# Substitutions in a minibinder against a FimT family protein

The target is a pilus assembly FimT family protein from Photobacterium.

Target sequence: MAAPSFNHLLTSNTMQQTSTELRGLIVAAKSEAVMRNTDVYLHTVGLTSTKTLTDNWCLIATIATIATIADCDHNNILYKVDGRQLTGLNIKRHESYAKIQIDKMNGHPDFGGSAAPIDWITFEKESGKALTMQMSWIGRLYQCAVSGKWYGAEVCV

Starting minibinder sequence: SNEEAVERLRSLLERIERGDSVSLDDEFVPLPVRSSVSFYFDRNGEPEGFMYREGGEVVLEASDPDDPEEARQNMLEVLRILIEFYQ

Folding the sequences together gives this model.
Amino acid sequence: MAAPSFNHLLTSNTMQQTSTELRGLIVAAKSEAVMRNTDVYLHTVGLTSTKTLTDNWCLIATIATIATIADCDHNNILYKVDGRQLTGLNIKRHESYAKIQIDKMNGHPDFGGSAAPIDWITFEKESGKALTMQMSWIGRLYQCAVSGKWYGAEVCV
Amino acid sequence: SNEEAVERLRSLLERIERGDSVSLDDEFVPLPVRSSVSFYFDRNGEPEGFMYREGGEVVLEASDPDDPEEARQNMLEVLRILIEFYQ
């Protein structure tokens, strides 16, 4: 039987692809933490808290508590989002969350006891049309549009 | 296993066909041979998109946050294809 590739029209633009891949990374990390009964760490390698035009980054889910840019190419990464395949983005991370621990017991991110959502990753390709991926205390990732409405997203609150 | 994956896919297919969106949250389904599929829903449980991976690589994905019915139909189509392939 052929692979499921019958709908080539499902190819998304870079903004939507980035949002989808980030959501996929979180869902996979939560599932792996619980299934493996081990904490999983989300690392934002190559990103800073300043929005920067760069493709030299990756977001990775791994059991390792430290990750570097060299780890973006390793086969032992559970899941990754590769900036080299999402080119043309001005992107940043939350200043306090270069790394997030996903708890093995319930798959929740560790926000130090806070129940407030965080603005984890913010990105734009067309200047002024940014999306933020907000992460809730239970690890659901929602896209929202910064200071406007675009890409089908509600305004960030 | 194939059987466990197919059971989860069938359960999700039935829930999406019925329109039980209130109870739906983002779903990750591991599949044989390092494959997986994920399904995404908005705050109200309405379909938004999916992602299918083989060998860790994204093979097929869509995001239709403005068109829940299109997103729903894409989810159903992907589910039916994957169930057929793995059963």
């Amino acid at each position: 039987m052929a692979a499921p590739s019958f709908n080539h029209l499902l190819t998304s633009n870079t903004m939507q692809q980035t949002s989808t891949e980030l959501r996929g990374l979180i869902v996979a990390a939560k599932s792996e933490a619980v299934m493996r009964n081990t904490d999983v760490y989300l690392h934002t390698v190559g990103l800073t808290s300043t929005k920067t035009l760069t493709d030299n980054w990756c977001l990775i889910a791994t059991i390792a508590t430290i990750a570097t840019i060299a780890d973006c190419d390793h086969n032992n990464i559970l899941y990754k989002v590769d900036g080299r395949q999402l080119t043309g983005l001005n992107i940043k991370r939350h200043e306090s969350y270069a790394k997030i621990q996903i708890d093995k017991m319930n798959g929740h991110p560790d926000f130090g006891g806070s129940a407030a959502p965080i603005d984890w990753i913010t990105f734009e390709k067309e200047s002024g049309k940014a999306l933020t991926m907000q992460m809730s205390w239970i690890g659901r990732l929602y896209q929202c549009a910064v200071s406007g409405k675009w890409y089908g997203a509600e305004v960030c609150v | 296993s194939n059987e466990e994956a197919v059971e989860r896919l069938r359960s999700l297919l039935e829930r999406i066909e019925r329109g039980d969106s209130v109870s739906l949250d983002d779903e990750f389904v591991p599949l044989p041979v390092r494959s997986s599929v994920s399904f995404y829903f908005d705050r109200n449980g309405e379909p938004e998109g999916f992602m299918y991976r083989e060998g860790g690589e994204v093979v097929l994905e869509a995001s239709d946050p403005d068109d829940p019915e299109e997103a729903r139909q894409n989810m159903l189509e992907v589910l039916r294809i994957l169930i057929e392939f793995y059963q």

All structures and effects here are computed rather than measured, with each effect drawn from a comparison of predicted interfaces.

1. The first candidate carries p.Ile81Glu, and the predicted effect is neutral. Ile81, in the binder's second helix, rests against target Phe6, and glutamate keeps that contact, plausibly through the nonpolar stem of its side chain. Elsewhere, binder Arg43 gains a hydrogen bond to target Gln134, with no net benefit. The starting design remains the running best.

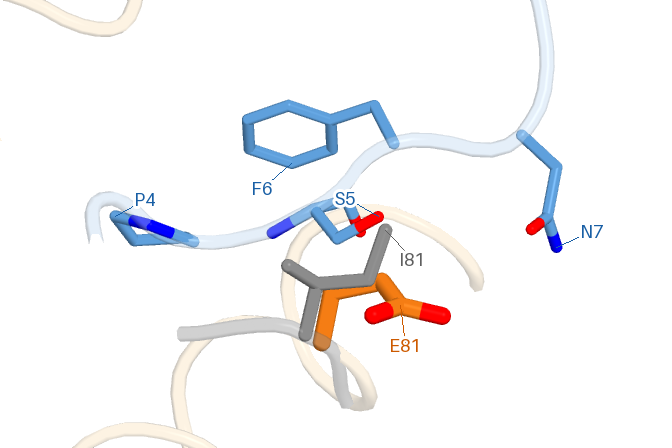
The p.Ile81Glu site, with the old side chain in gray, the new one in orange, and target Pro4, Ser5, Phe6 and Asn7 in blue. Only one of the repeated predictions is pictured each time, with dashes for its possible hydrogen bonds; a bond that most other predictions lack is treated as absent in the text.

2. With p.Glu48Ser/p.Leu60Pro, the binder is predicted to bind more tightly. On its third strand, position 48 trades a salt bridge with target Arg23 for a hydrogen bond. In a binder loop, Leu60 only grazes target Leu10, whereas Pro60 sits against target Glu21. Binder Phe50 also gains contact with target Phe6 and Leu9, and binder Glu54 with target Ala3, while binder Val58 and Pro65 leave target Glu21 and Gly152, respectively. Proline restricts the backbone and may hold the loop in a useful shape, but this candidate alone cannot separate the two substitutions. Both enter the running best.

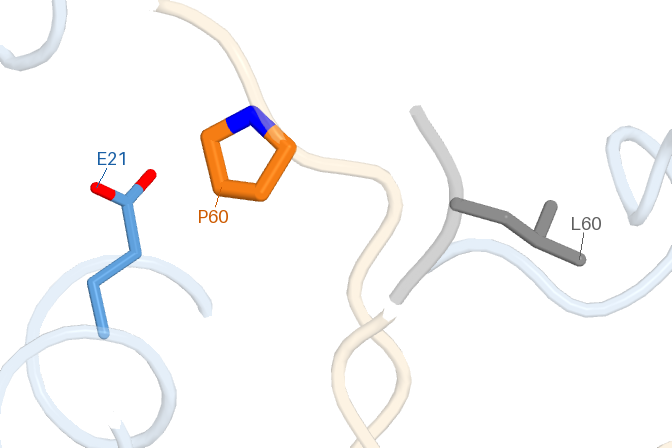
The p.Leu60Pro site beside target Glu21, with the old binder laid onto the new pose.

3. The substitution p.Glu27Asp is expected to reduce affinity sharply. Glu27, on the binder's first strand, makes only marginal contact with target Val27. Aspartate keeps the charge and is just one methylene shorter, yet the candidate cannot be placed reliably on the target. So faint an original contact does not explain the result, although aspartate's lower preference for strands could contribute. The running best keeps Glu27.

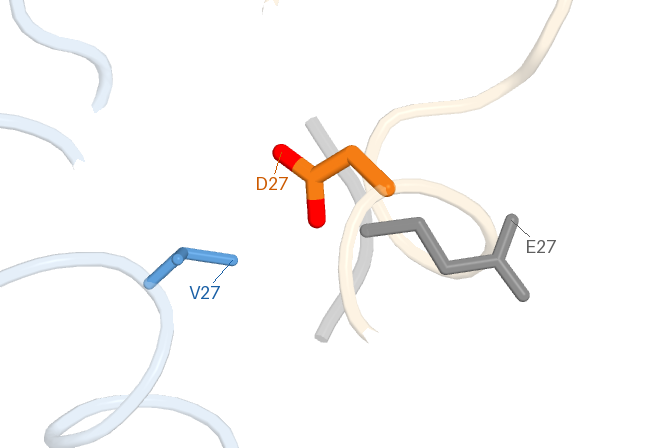
The p.Glu27Asp site near target Val27, with the candidate laid onto the earlier design's pose.

4. For p.Glu54Ser, the predicted effect is strongly negative. Glu54 lies in a binder loop and leans on target Ala3, near the start of the target chain. With serine, the binding arrangement becomes uncertain, so no new contacts can be described. One possibility is that the shorter side chain cannot reach this segment. The substitution is dropped.

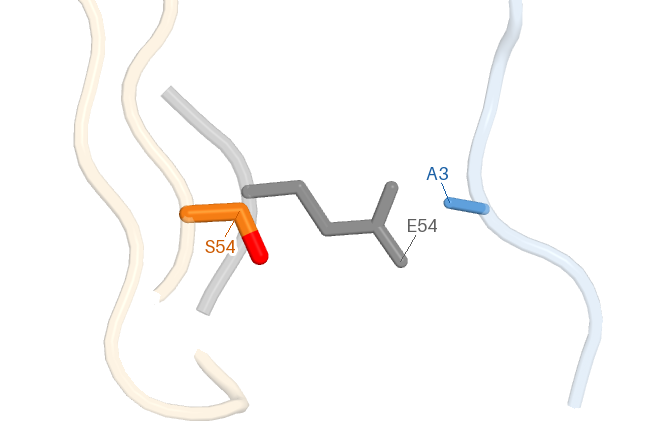
The p.Glu54Ser site and target Ala3, with the candidate superimposed on the earlier design's pose.

5. A candidate combining p.Phe28Ser/p.Val59Lys is predicted to bind far more weakly. In the running best, Phe28 on the first strand covers target Val27, Ala28 and Ser31, while the binder's loop residue Val59 touches target Gln85. No dependable complex emerges after the change. Serine removes a broad ring suited to a helical patch of small side chains, and lysine replaces a compact nonpolar group with a long, charged one. Either could be responsible, and neither is kept.

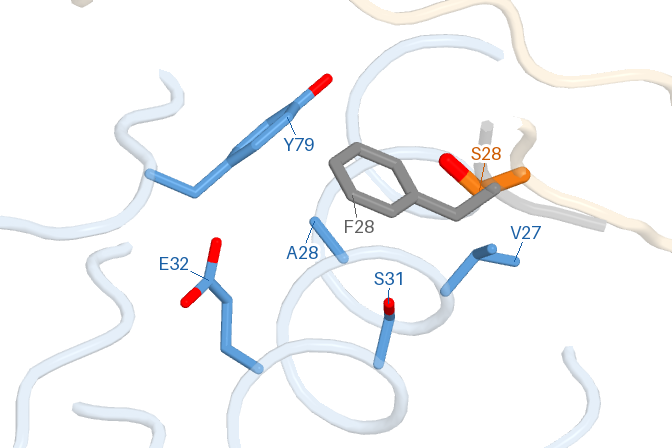
The p.Phe28Ser site with target Val27, Ala28, Ser31, Glu32 and Tyr79.

6. Pairing p.Asp26Pro/p.Ala62Ser has a large negative predicted effect. The binder's loop residue Asp26 forms salt bridges with target Arg23 and Arg140 and touches target Val27. Ala62, on the binder's fourth strand, shares a backbone hydrogen bond with target Thr11 and sits against target Thr20. The candidate's position on the target is unresolved. Proline removes the charge that complements both arginines, and serine adds a hydroxyl at a packing site, so both are plausible causes. The running best is unchanged.

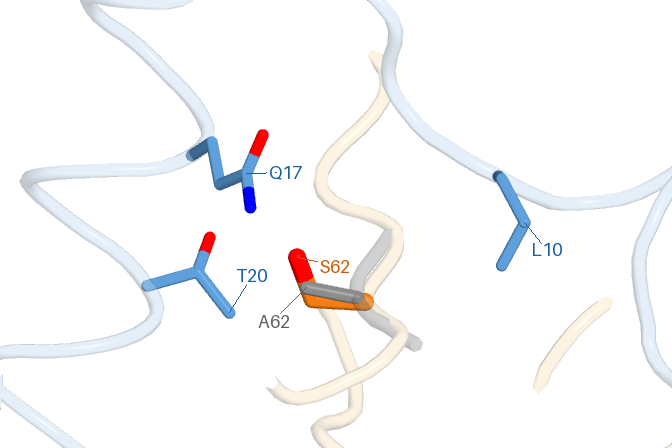
The p.Ala62Ser site among target Leu10, Gln17 and Thr20, with the candidate laid onto the earlier design's pose.

7. Together, p.Asp25Asn/p.Tyr40Phe are expected to enhance affinity. Tyr40, on the binder's second strand, lies against target Thr20, Arg23 and Gly24 and hydrogen bonds to the backbone of the first and last of these. Phenylalanine keeps the packing without the hydroxyl. The binder's loop residue Asp25 has a salt bridge with target Arg140, which Asn25 merely brushes, and binder Glu61 gains contact with target Ser5 and Phe6. Polar groups must shed water to enter an interface, so the lost interactions may not have repaid that cost. Neither substitution can be credited alone, and both are carried forward.

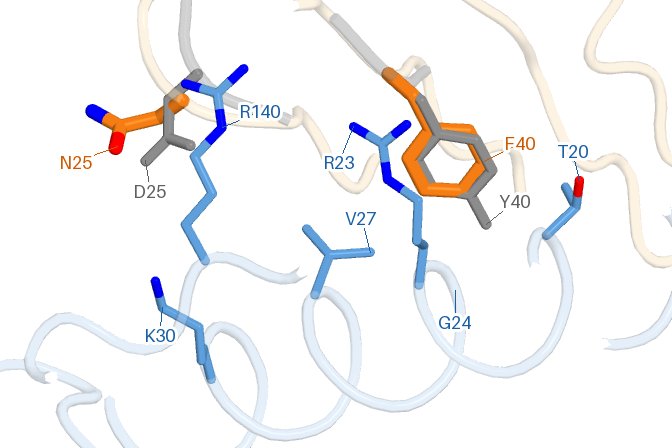
The p.Asp25Asn/p.Tyr40Phe sites with target Thr20, Arg23, Gly24, Val27, Lys30 and Arg140.

8. The p.Ser63Gln/p.Asn74Tyr candidate is predicted to bind much more weakly. Both original residues engage target Leu9: Ser63, on the binder's fourth strand, hydrogen bonds to its backbone, and Asn74, in the binder's second helix, rests against it. Both replacements are larger, and they yield no trustworthy placement of the binder. Crowding around this leucine is a reasonable but unconfirmed explanation. The pair is set aside.

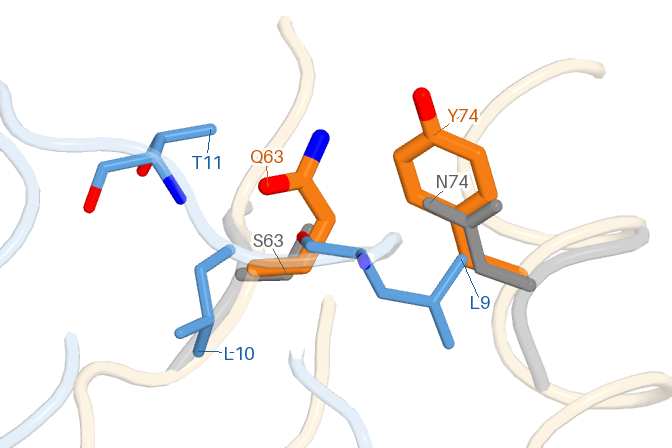
The p.Ser63Gln/p.Asn74Tyr sites beside target Leu9, Leu10 and Thr11.

9. With p.Arg43Tyr/p.Asp66Asn, the predicted effect is markedly negative. Both positions lie in binder loops. Tyr43 contacts target Tyr142 as arginine does, and Asn66 keeps glancing contacts with target Tyr151 and Gly152 while losing one with target Gln16. Farther away, binder Arg53 meets target Tyr79, but binder Glu54 and Val59 leave target Ala3 and Gln85, respectively. The local contacts change too little to explain the drop, which may reflect a wider shift or the removal of two charges. Neither substitution is retained.

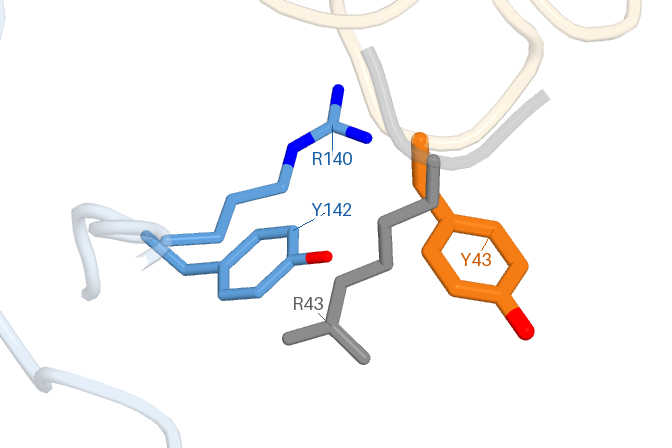
The p.Arg43Tyr site with target Arg140 and Tyr142.

10. The substitution p.Ser48Glu, a return to the starting residue, has a positive predicted effect. On the binder's third strand, the hydrogen bond to target Arg23 becomes a salt bridge again. Glutamate's greater reach and negative charge probably suit the arginine better than a short, neutral hydroxyl does. This isolated change also suggests that candidate 2 owes its gain to Pro60, although the surrounding sequence now differs. Glu48 joins Asn25, Phe40 and Pro60 in the running best.

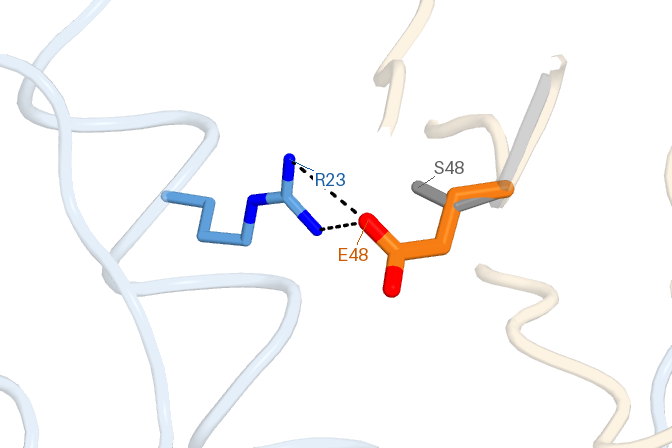
The p.Ser48Glu site beside target Arg23.

11. Introducing p.Arg34Gly/p.Pro60Phe is expected to reduce affinity greatly. The binder's loop position 34 has no stable target contact with either residue. Binder Pro60 makes a backbone hydrogen bond to target Gln17 and touches target Glu21, whereas Phe60 lies against target Ser5, Phe6, Asn7 and Leu10. Binder Tyr52, Arg53 and Glu61 gain contacts, but binder Glu54 leaves target Ala3, and binder Val58 and Val59 leave target Gln85. The ring may draw the loop away from a better arrangement, and glycine could separately loosen the fold. The running best stands.

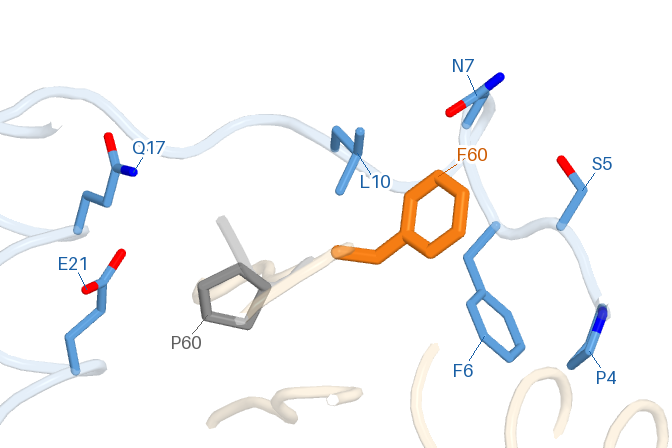
The p.Pro60Phe site with target Pro4, Ser5, Phe6, Asn7, Leu10, Gln17 and Glu21.

12. The combination p.Pro60Phe/p.Phe85Gln is predicted to bind far more weakly. Binder Phe60 makes the same switch of partners as in candidate 11. Phe85, in the binder's second helix, spreads over target Met1 through Pro4, and glutamine exchanges this coverage for a hydrogen bond to the backbone of target Ala2. Binder Tyr52 and Arg53 gain contacts, while binder Met51, Glu54 and Val58 each lose some. Two setbacks sharing Phe60 cast suspicion on it, though neither isolates it. Pro60 and Phe85 stay in the running best.

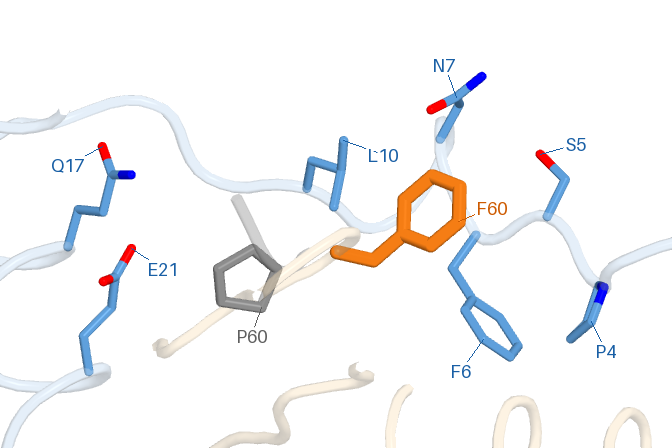
The p.Pro60Phe site in this candidate, shown with target Pro4, Ser5, Phe6, Asn7, Leu10, Gln17 and Glu21.

13. For p.Phe50Trp, the predicted effect is large and negative. Phe50, on the binder's third strand, nestles against target Phe6 and Leu9. Tryptophan keeps both and also reaches target Leu10. However, binder Asn25 loses the hydrogen bond it makes to target Arg140 in the running best, and binder Glu54 and Val58 part from target Ala3 and Gln85, respectively. The larger ring may shift the binder, adding local packing at the expense of the overall fit. Phe50 is kept.

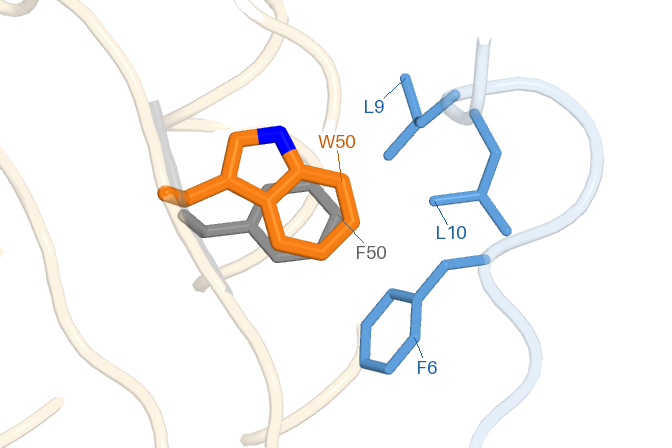
The p.Phe50Trp site with target Phe6, Leu9 and Leu10.

14. A steep reduction in affinity is expected from p.Phe41Gln/p.Asp66Lys. Phe41, on the binder's second strand, hydrogen bonds through its backbone to target Arg23 and Arg140, while Gln41 only skims target Arg23. The binder's loop position 66 loses its faint contacts with target Gln16, Tyr151 and Gly152. Binder Arg43, Glu48 and Phe50 find new partners, but binder Phe28, Val59 and Pro60 lose some packing. Glutamine has the same backbone atoms, so the phenyl ring may help by positioning the strand, although the charge reversal could also matter. Both substitutions are discarded.

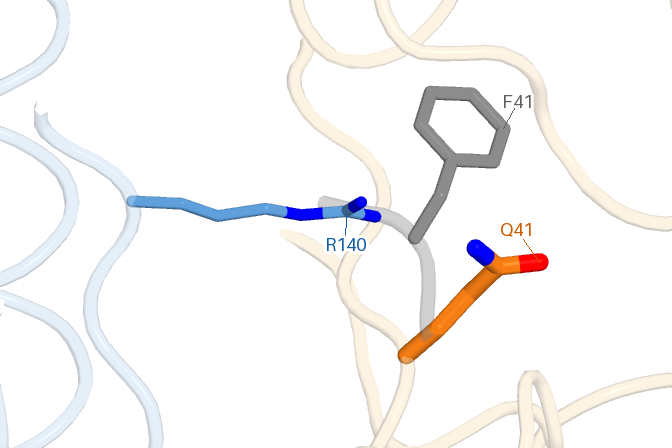
The p.Phe41Gln site near target Arg140.

15. With p.Glu46Asn, the binder is predicted to bind much more weakly. Neither residue at this loop position maintains contact with the target, so direct interactions offer no explanation. Elsewhere, binder Met51 and Arg53 replace binder Phe28 against target Tyr79, and Arg53 bonds to the backbone of target Lys80. Binder Asn25 and Glu61 lose hydrogen bonds to target Arg140 and Ser5, respectively. An indirect effect of loop shape or charge is possible. The running best keeps Glu46.

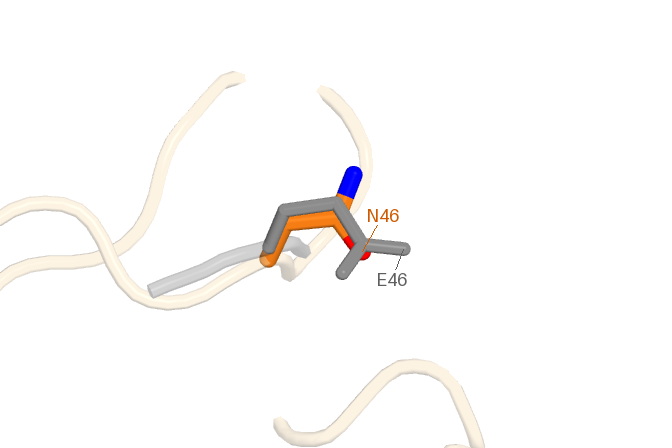
The p.Glu46Asn site, with no target residue close enough to be drawn.

The overall best is candidate 10, which differs from the start by p.Asp25Asn/p.Tyr40Phe/p.Leu60Pro. It is predicted to bind far more tightly than the starting design, and its interface is modelled with confidence.

Final minibinder sequence: SNEEAVERLRSLLERIERGDSVSLNDEFVPLPVRSSVSFFFDRNGEPEGFMYREGGEVVPEASDPDDPEEARQNMLEVLRILIEFYQ

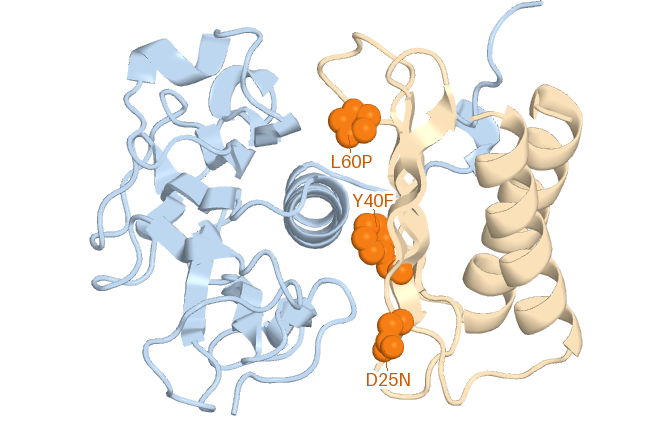
The whole final complex, with the target in pale blue, the binder in pale orange and the side chains that differ from the start as orange spheres.

Around target Arg23 and Arg140, the predictions favor acidic side chains at binder positions 26 and 48, supported by backbone hydrogen bonds from binder Phe41 and Asp42. The evidence is cleanest for Glu48, and neutral Asn25 is favored when paired with Phe40. Along the target helix from Thr20 to Ser31, the preferred design places aromatic Phe28 and Phe40 and nonpolar Met51, Pro60 and Ala62. The target's segment from Met1 to Leu9 meets a largely hydrophobic binder surface that includes Phe50, Tyr52, Val78, Ile81, Leu82 and Phe85, although position 81 tolerates glutamate.

The predictions disfavor enlarging binder Phe50 to tryptophan, or replacing binder Glu27, Glu46 or Glu54 with the shorter residues tried. With less certainty, because these substitutions come in pairs, they also argue against polar replacements for binder Phe28, Phe41 and Phe85, and against added bulk at binder positions 60, 63 and 74. Several disfavored candidates gain new contacts while losing those to target Ala3 and Gln85, so the predictions favor side chains that fit their own site and leave the rest of the interface in place.